Scientist: The target is a carotenoid oxygenase family protein from the Acinetobacter calcoaceticus/baumannii complex: MQCGTQTLKREVISKIPQEFPRLDERFVGKPYRFAYSISVGNEGEPVDNINLKANNLLVHDLLKGESYKHSYGDDYFTGEVIFLPKQSESEEGDGWLISYIHALDGIKPSKVVILDSKKIGQEPQATIDLPVRVPLGFHANWVDI
The starting design is an 81-residue minibinder: MKEKRFVLETPDDTIILTLRREDGSVVLEIEFRSPDVRGRALIELDDDDEVRVFLIDEDGKRVLRAKSPPVRESLSAEEES

Computed backbone of the complex, before any changes:
């Protein structure tokens, strides 16, 4: 009976506490290779659920079993991160990761950070200081129009 | 790709971030208005790893402010070319 015999295998890909998984929207509901998430703590440390430390973007190459990290810095935390392919026909994982980040001090202007998804760990492609701080607790997701 | 938009409005400030494609490139448009500053900026992301930042002048023309990664720009009331 071919359909009655399947084996599921789970492997731990990353031990860093992390949340808010995202993928390339072209691959929703399909097999995919790259996963993107936000750290919420450090490996081996208790997670502070009141003061989540959301300052790293994690990129997981599920085919190679490799993970990459971009630090937004200890003084910042990130909002929603969006992956966009460089071109509509680009291969999976060939794109931009776009986020806005907020200073923990609650005073400094927020920033937009643009990363090349193939160069995680290198300097961002662009960092744009916004003229104002985006208020804490006032968040809207990106909206399709 | 659908156009994606993030809107912040408070009594004093409006910031609109728009992600779209234009001639194959990803473009991030930032429109901002506050008591001291109004303006629009465009960040163009080319598939050959070029990054261009434009300010939009009063006539609607793009004025190049920065080119090539890494780009570090500040959008403020004191930002004049």
């Amino acid at each position: 009976m071919q359909c009655g015999t399947q084996t599921l295998k789970r492997e731990v890909i990353s031990k860093i506490p992390q949340e808010f998984p995202r993928l390339d929207e072209r691959f929703v509901g399909k097999p995919y290779r790259f996963a993107y998430s936000i750290s919420v703590g450090n490996e081996g440390e208790p997670v502070d659920n009141i003061n989540l430390k959301a300052n790293n973007l994690l990129v997981h190459d599920l085919l190679k079993g490799e993970s990459y990290k971009h630090s937004y810095g200890d003084d910042y935390f990130t909002g929603e991160v969006i992956f966009l392919p460089k071109q509509s026909e680009s291969e999976e994982g060939d794109g931009w990761l776009i986020s806005y980040i907020h200073a923990l001090d609650g005073i400094k202007p927020s920033k937009v950070v643009i990363l090349d998804s193939k160069k995680i760990g290198q300097e961002p492609q662009a960092t744009i200081d916004l003229p104002v701080r985006v208020p804490l607790g006032f968040h809207a997701n990106w909206v399709d129009i | 790709m659908k156009e994606k938009r993030f809107v912040l409005e408070t009594p004093d400030d409006t910031i609109i971030l728009t992600l779209r494609r234009e001639d194959g490139s990803v473009v991030l448009e930032i429109e901002f208005r506050s008591p001291d500053v109004r303006g629009r900026a465009l960040i163009e992301l080319d598939d050959d790893d070029e990054v261009r930042v434009f300010l939009i002048d009063e006539d609607g023309k793009r004025v190049l402010r920065a080119k090539s990664p890494p780009v570090r720009e500040s959008l403020s009331a004191e930002e004049e070319s």
How does it sit?

Colleague: Its first and seventh strands pair with the target's backbone around V143–I145 and Q125–D129. Between them, nonpolar side chains cover target L84, W96, I98, Y100 and W142. All structures and binding effects here are computed, with no experimental test.

Scientist: Take D13N, L19Y, G24Q and E73D. Binder D13 touches target V132, L19 sits against target L84, I98 and W142, and the backbones of G24 and E73 bond to target Q87 and T127/D129, respectively. Does this mutant damage the interface?

Colleague: Yes, predicted binding suffers badly. No reliable pose emerges. Tyrosine may crowd the leucine's hydrophobic pocket, but any of the four could contribute.

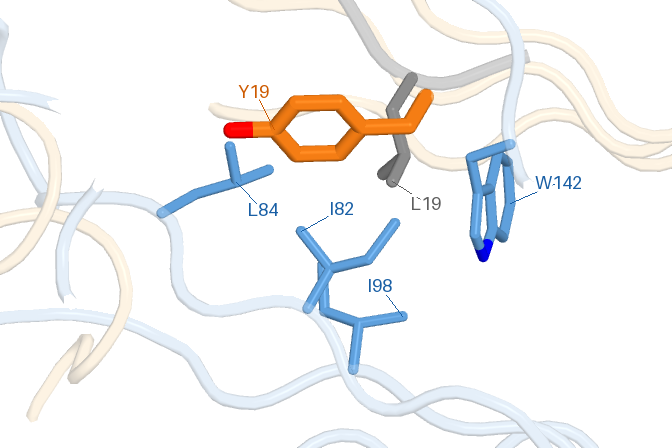
L19Y, overlaid on the earlier pose near target I82, L84, I98 and W142, with the old side chain gray, the new orange and the target blue. Only one of the repeated predictions is pictured each time, with dashes for its possible hydrogen bonds; the text goes by what most predictions agree on, which may be fewer bonds.

Scientist: Do I43V, V53Q, R72L and S74A raise, lower or preserve predicted binding? I43 and, faintly, V53 touch target I128, R72 pairs with target E123, and S74 grazes target D129.

Colleague: They lower it sharply in the prediction. The salt bridge disappears, L72 bonds to target T127's backbone, and binder residues 69–71 lose contacts, suggesting the strand has slipped.

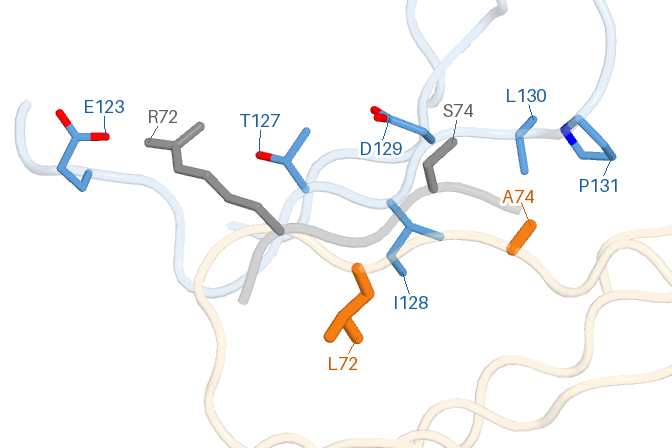
R72L and S74A near target E123 and T127–P131.

Scientist: How does binding shift, if at all, with F6M? That first-strand phenylalanine rests on target Y100, A140 and W142.

Colleague: Predicted binding shifts upward, making this the best design so far. M6 keeps target A140 and W142 and adds N141. A flexible chain may fit there better than a rigid ring.

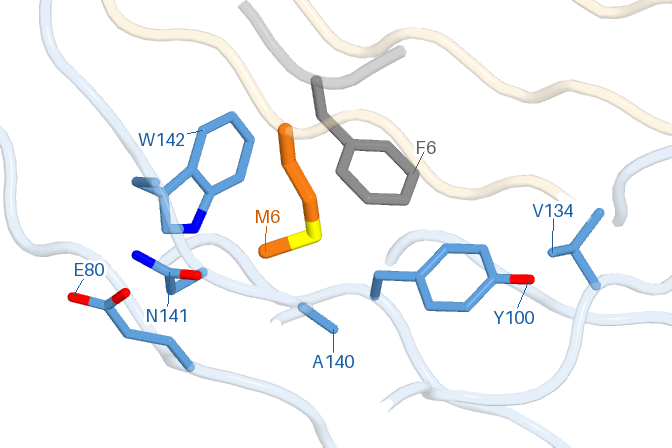
F6M near target Y100, A140, N141 and W142.

Scientist: What is the net effect of adding K4E? Binder K4 forms salt bridges with target E25 and D144 and lies against I82.

Colleague: A large predicted loss, with no dependable pose. Glutamate between two acidic residues probably turns attraction into repulsion.

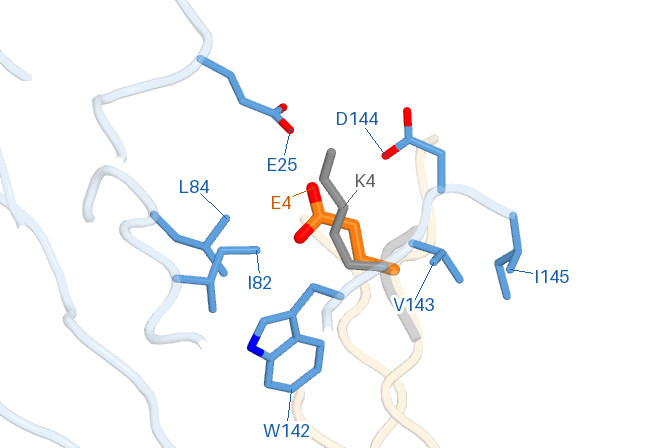
K4E, overlaid on the earlier pose near target E25, I82 and D144.

Scientist: Is the R5Q, E9L, R21Y, S76L mutant predicted to bind more or less avidly than the best design so far? R5 pairs with target V143's backbone, and R21 bonds to that of target P85 and K86. E9 and S76 skim target V134 and P131.

Colleague: Far less avidly, by prediction. Q5 keeps its pairing and L76 reaches target P109 and P131, but Y21 merely touches target L84. Losing arginine's hydrogen bonds may loosen that edge.

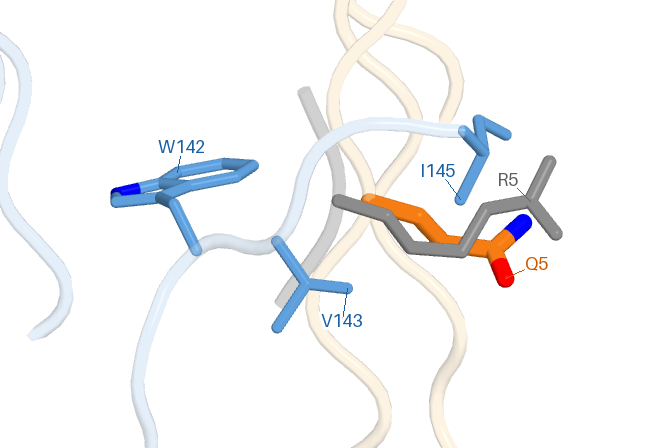
R5Q near target W142, V143 and I145.

Scientist: Would R5I, L19M, L45W and R72Q destabilise the complex? Besides R5's pairing and R72's salt bridge, that involves L19's pocket, including target I82, and L45's seat on target W96 and I114.

Colleague: Yes, likely severely. The pose becomes uncertain. Tryptophan may be too bulky at 45, though the causes can't be separated.

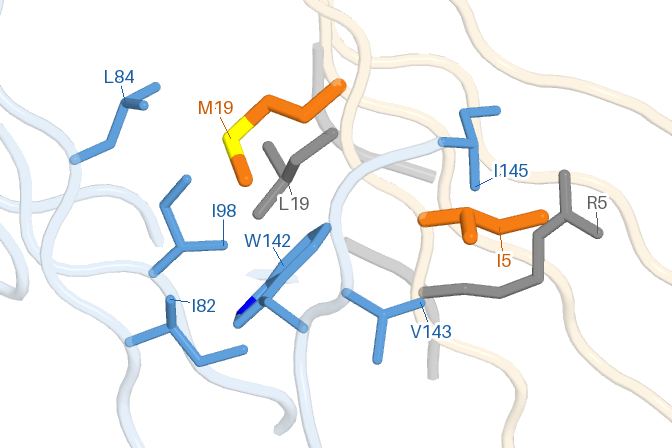
L19M and R5I near target I82, L84, I98, W142, V143 and I145.

Scientist: Do R5Q, I15L, D47A and E73Y harm the interface? R5 and E73 pair with the target's backbone, I15 covers target Y100, L130, V132 and V134, and D47 touches target Q87.

Colleague: No, they are predicted to benefit binding, and all four join F6M in the best design so far. Both pairings persist, A47 still meets Q87, and L15 keeps all but V134. The contacts don't explain the gain or single out a mutation.

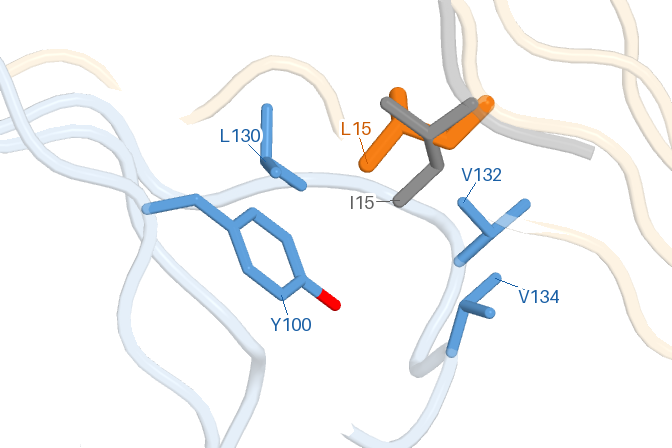
I15L near target Y100, L130, V132 and V134.

Scientist: Which way do D13V, L19Y, I30Y and P69A move binding? D13 now skims target V132 and V134, L19 fills its pocket, and I30 and P69 touch target L130 and Q125.

Colleague: Steeply down, in the prediction. Y30 gains a hydrogen bond to target Y100, but binder L8 and L15 lose that residue, and Y19 loses target I82 and I98. The two rings may disrupt close packing.

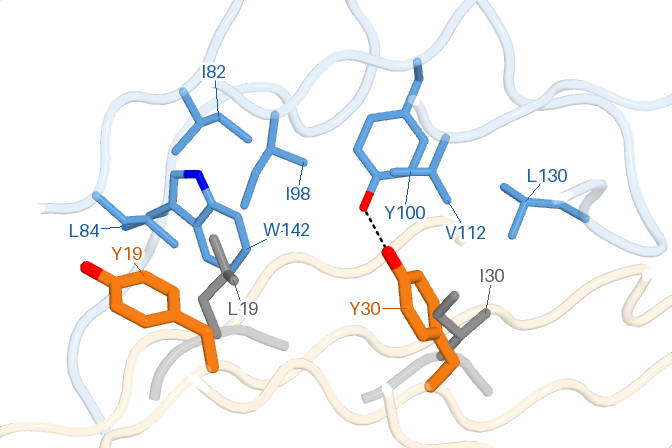
L19Y and I30Y near target I82, L84, I98, Y100, L130 and W142.

Scientist: How does binding shift with E3S, L8R, R21E and Y73F? E3 pairs with target I145's backbone and Y73 with T127 and D129. L8 covers target Y100 and V134, and R21 holds the target's P85–Q87 loop.

Colleague: Predicted binding falls. The pairings survive and R8 bonds to target R133's backbone, but it leaves Y100, while E21 has no stable partner. Either loss could matter.

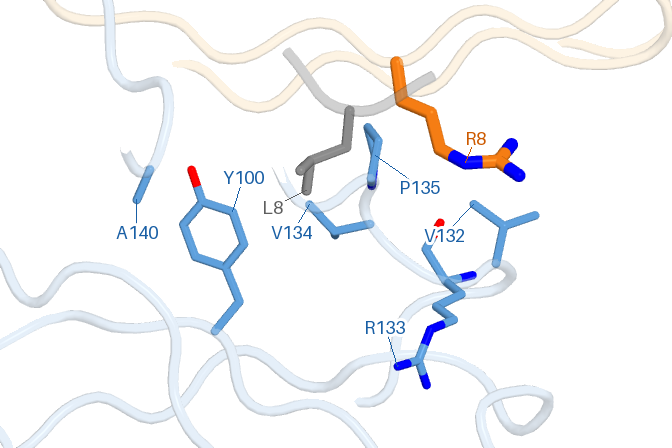
L8R near target Y100 and V132–P135.

Scientist: What is the net effect of E3N, R21D, A47F and D49E? E3 pairs with target I145, R21 holds that loop, A47 touches target Q87, and D49 pairs with target K86 near D116.

Colleague: A large predicted loss. E49 adds a salt bridge to target K119, yet D21 loses the loop. Like glutamate, aspartate cannot donate arginine's hydrogen bonds, which may contribute.

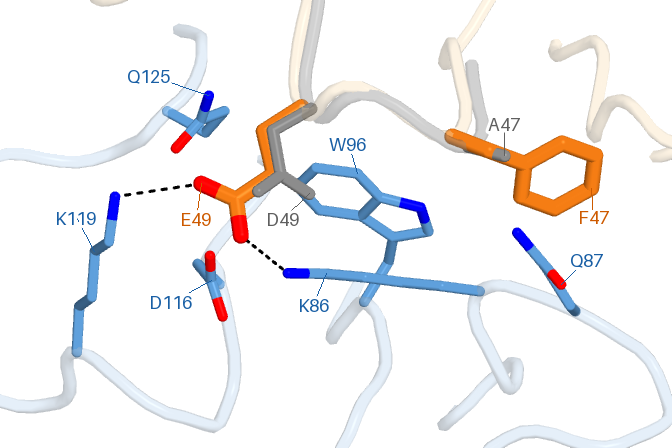
D49E and A47F near target K86, Q87, D116 and K119.

Scientist: Is R33K expected to be more or less avid? That third-strand arginine only brushes target V132.

Colleague: About equally avid in the prediction, so it isn't kept. Lysine retains the charge and faint contact, probably changing little at this peripheral position.

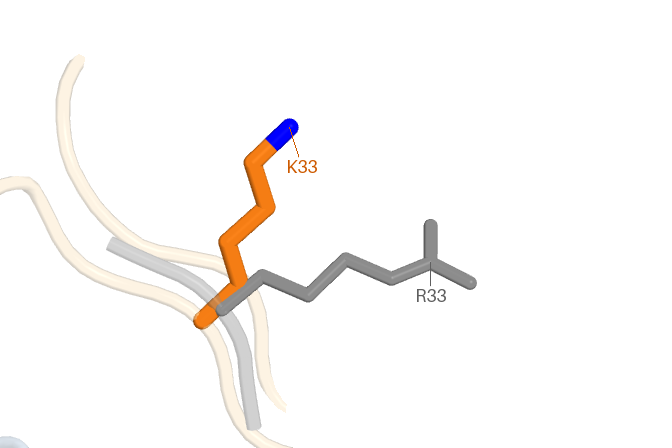
R33K, with no target residue close enough to draw.

Scientist: Would K4R, I43M, D46L and Y73M destabilise the complex? K4 bridges target E25 and D144, I43 touches target I128, D46 grazes target W96, and Y73 pairs with the target's backbone.

Colleague: Yes, it is likely destabilised. R4 keeps both bridges and M43 adds target I114 and A126, although binder L75 loses target P131. The contacts offer no clear explanation.

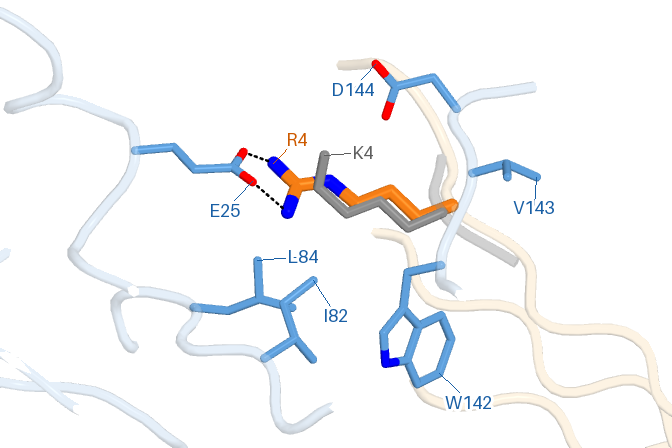
K4R near target E25, I82 and D144.

Scientist: Does K2V damage the interface? K2, in the opening loop, lies against target D144.

Colleague: No, predicted binding holds, and the mutation isn't adopted. Valine also touches D144, suggesting the charge is dispensable here.

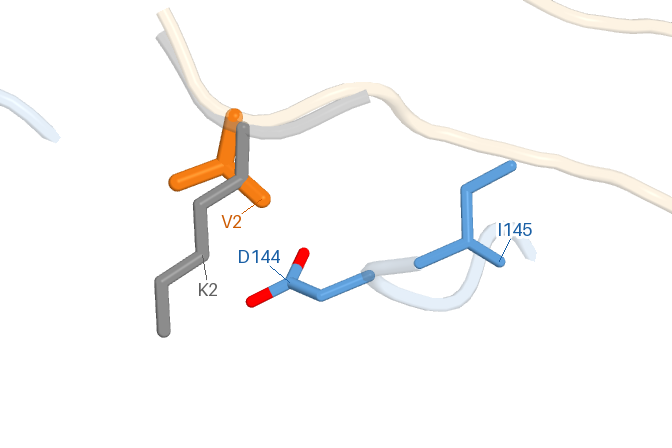
K2V near target D144 and I145.

Scientist: Do E3L, F32L, L45Q and L75K raise, lower or preserve binding? E3 pairs with target I145. F32 covers target P131 and V132, L45 covers W96 and I114, and L75 covers I128 and P131 while bonding to D129.

Colleague: They lower predicted binding greatly, leaving no trustworthy pose. Polar side chains at 45 and 75 may suit those hydrophobic surfaces poorly, though neither is tested alone.

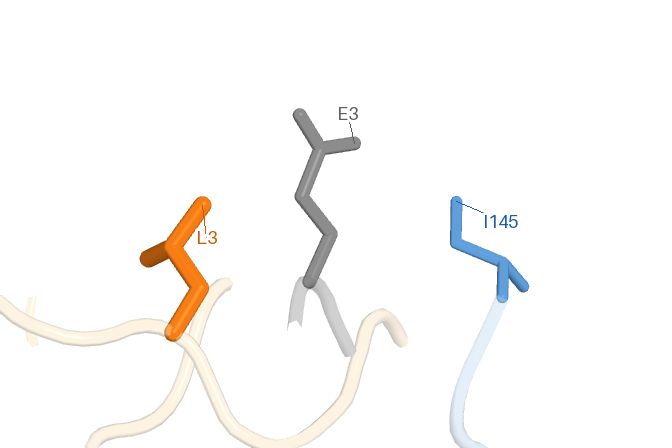
E3L, overlaid on the earlier pose near target I145.

Scientist: How does binding shift with L19M alone? That second-strand leucine meets target I82, L84, I98 and W142.

Colleague: Downward, by prediction. Methionine reaches all four, but binder L17 loses target V112 and binder V26 loses target W96. Leucine's branched shape may support the surrounding packing better.

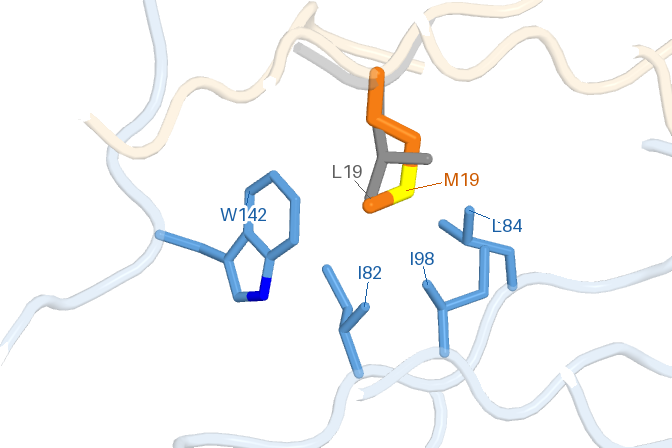
L19M near target I82, L84, I98 and W142.

Scientist: What is the net effect of V71L? Binder V71 pairs with the backbone of target Q125 and T127 and touches A126.

Colleague: Essentially none is predicted, so valine stays. Leucine keeps those contacts, probably because the hydrogen bonds need only the backbone.

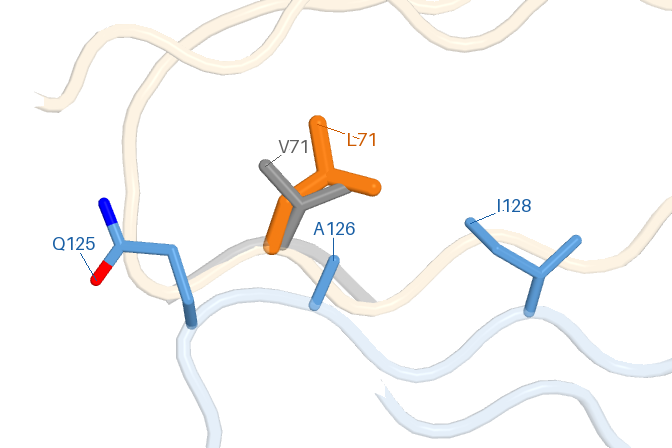
V71L near target Q125, A126 and I128.

Scientist: Is the M6N, E9T, Y73R, S74H mutant predicted to be more or less avid? M6 now contacts target Y100 and A140–W142, E9 skims target V134, Y73 pairs with target T127 and D129, and S74 touches D129.

Colleague: Much less avid, as modelled. N6 hydrogen-bonds to target Y100 and F138's backbone, but positions 9, 73 and 74 lose their hold. Broken strand pairing and polarity at 6 are both plausible causes.

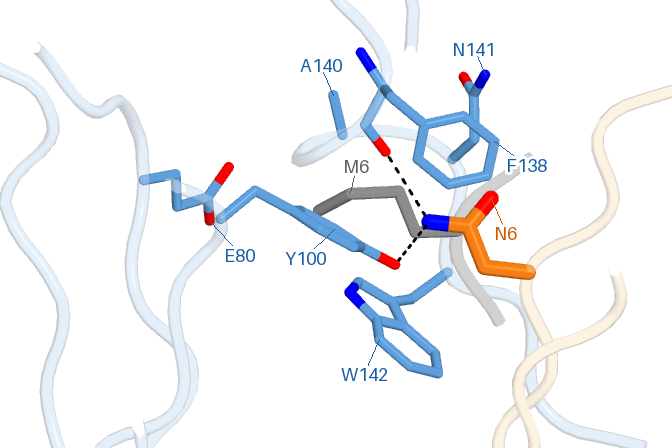
M6N near target Y100, F138, A140, N141 and W142.

Scientist: Which design is best overall?

Colleague: The one with R5Q, F6M, I15L, D47A and E73Y, predicted to bind far better than the start, with a confidently modelled interface: MKEKQMVLETPDDTLILTLRREDGSVVLEIEFRSPDVRGRALIELDADDEVRVFLIDEDGKRVLRAKSPPVRYSLSAEEES

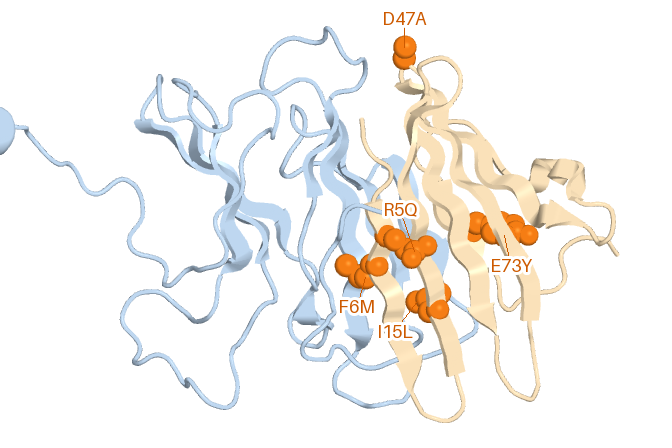
The final complex, with the target pale blue, the binder pale orange and the changed side chains as orange spheres.

Scientist: What does this target want from a binder?

Colleague: The predictions favor backbone pairing at both edges, through binder positions 3 and 5 and positions 71, 73 and 75. Between them they favor closely fitted nonpolar side chains, with methionine over phenylalanine at 6 and leucine over methionine at 19. Binder 4 should stay positive, facing target E25 and D144.

Evidence from combined mutations is less certain, but supports keeping leucines at 8, 45 and 75, R21 for the target's P85–K86 backbone, and R72 for target E123. Positions 2, 33 and 71 tolerate the swaps tried. The predictions argue against an acid at 4 and, more tentatively, against bulky rings or polar groups in the hydrophobic center, even when they add a hydrogen bond.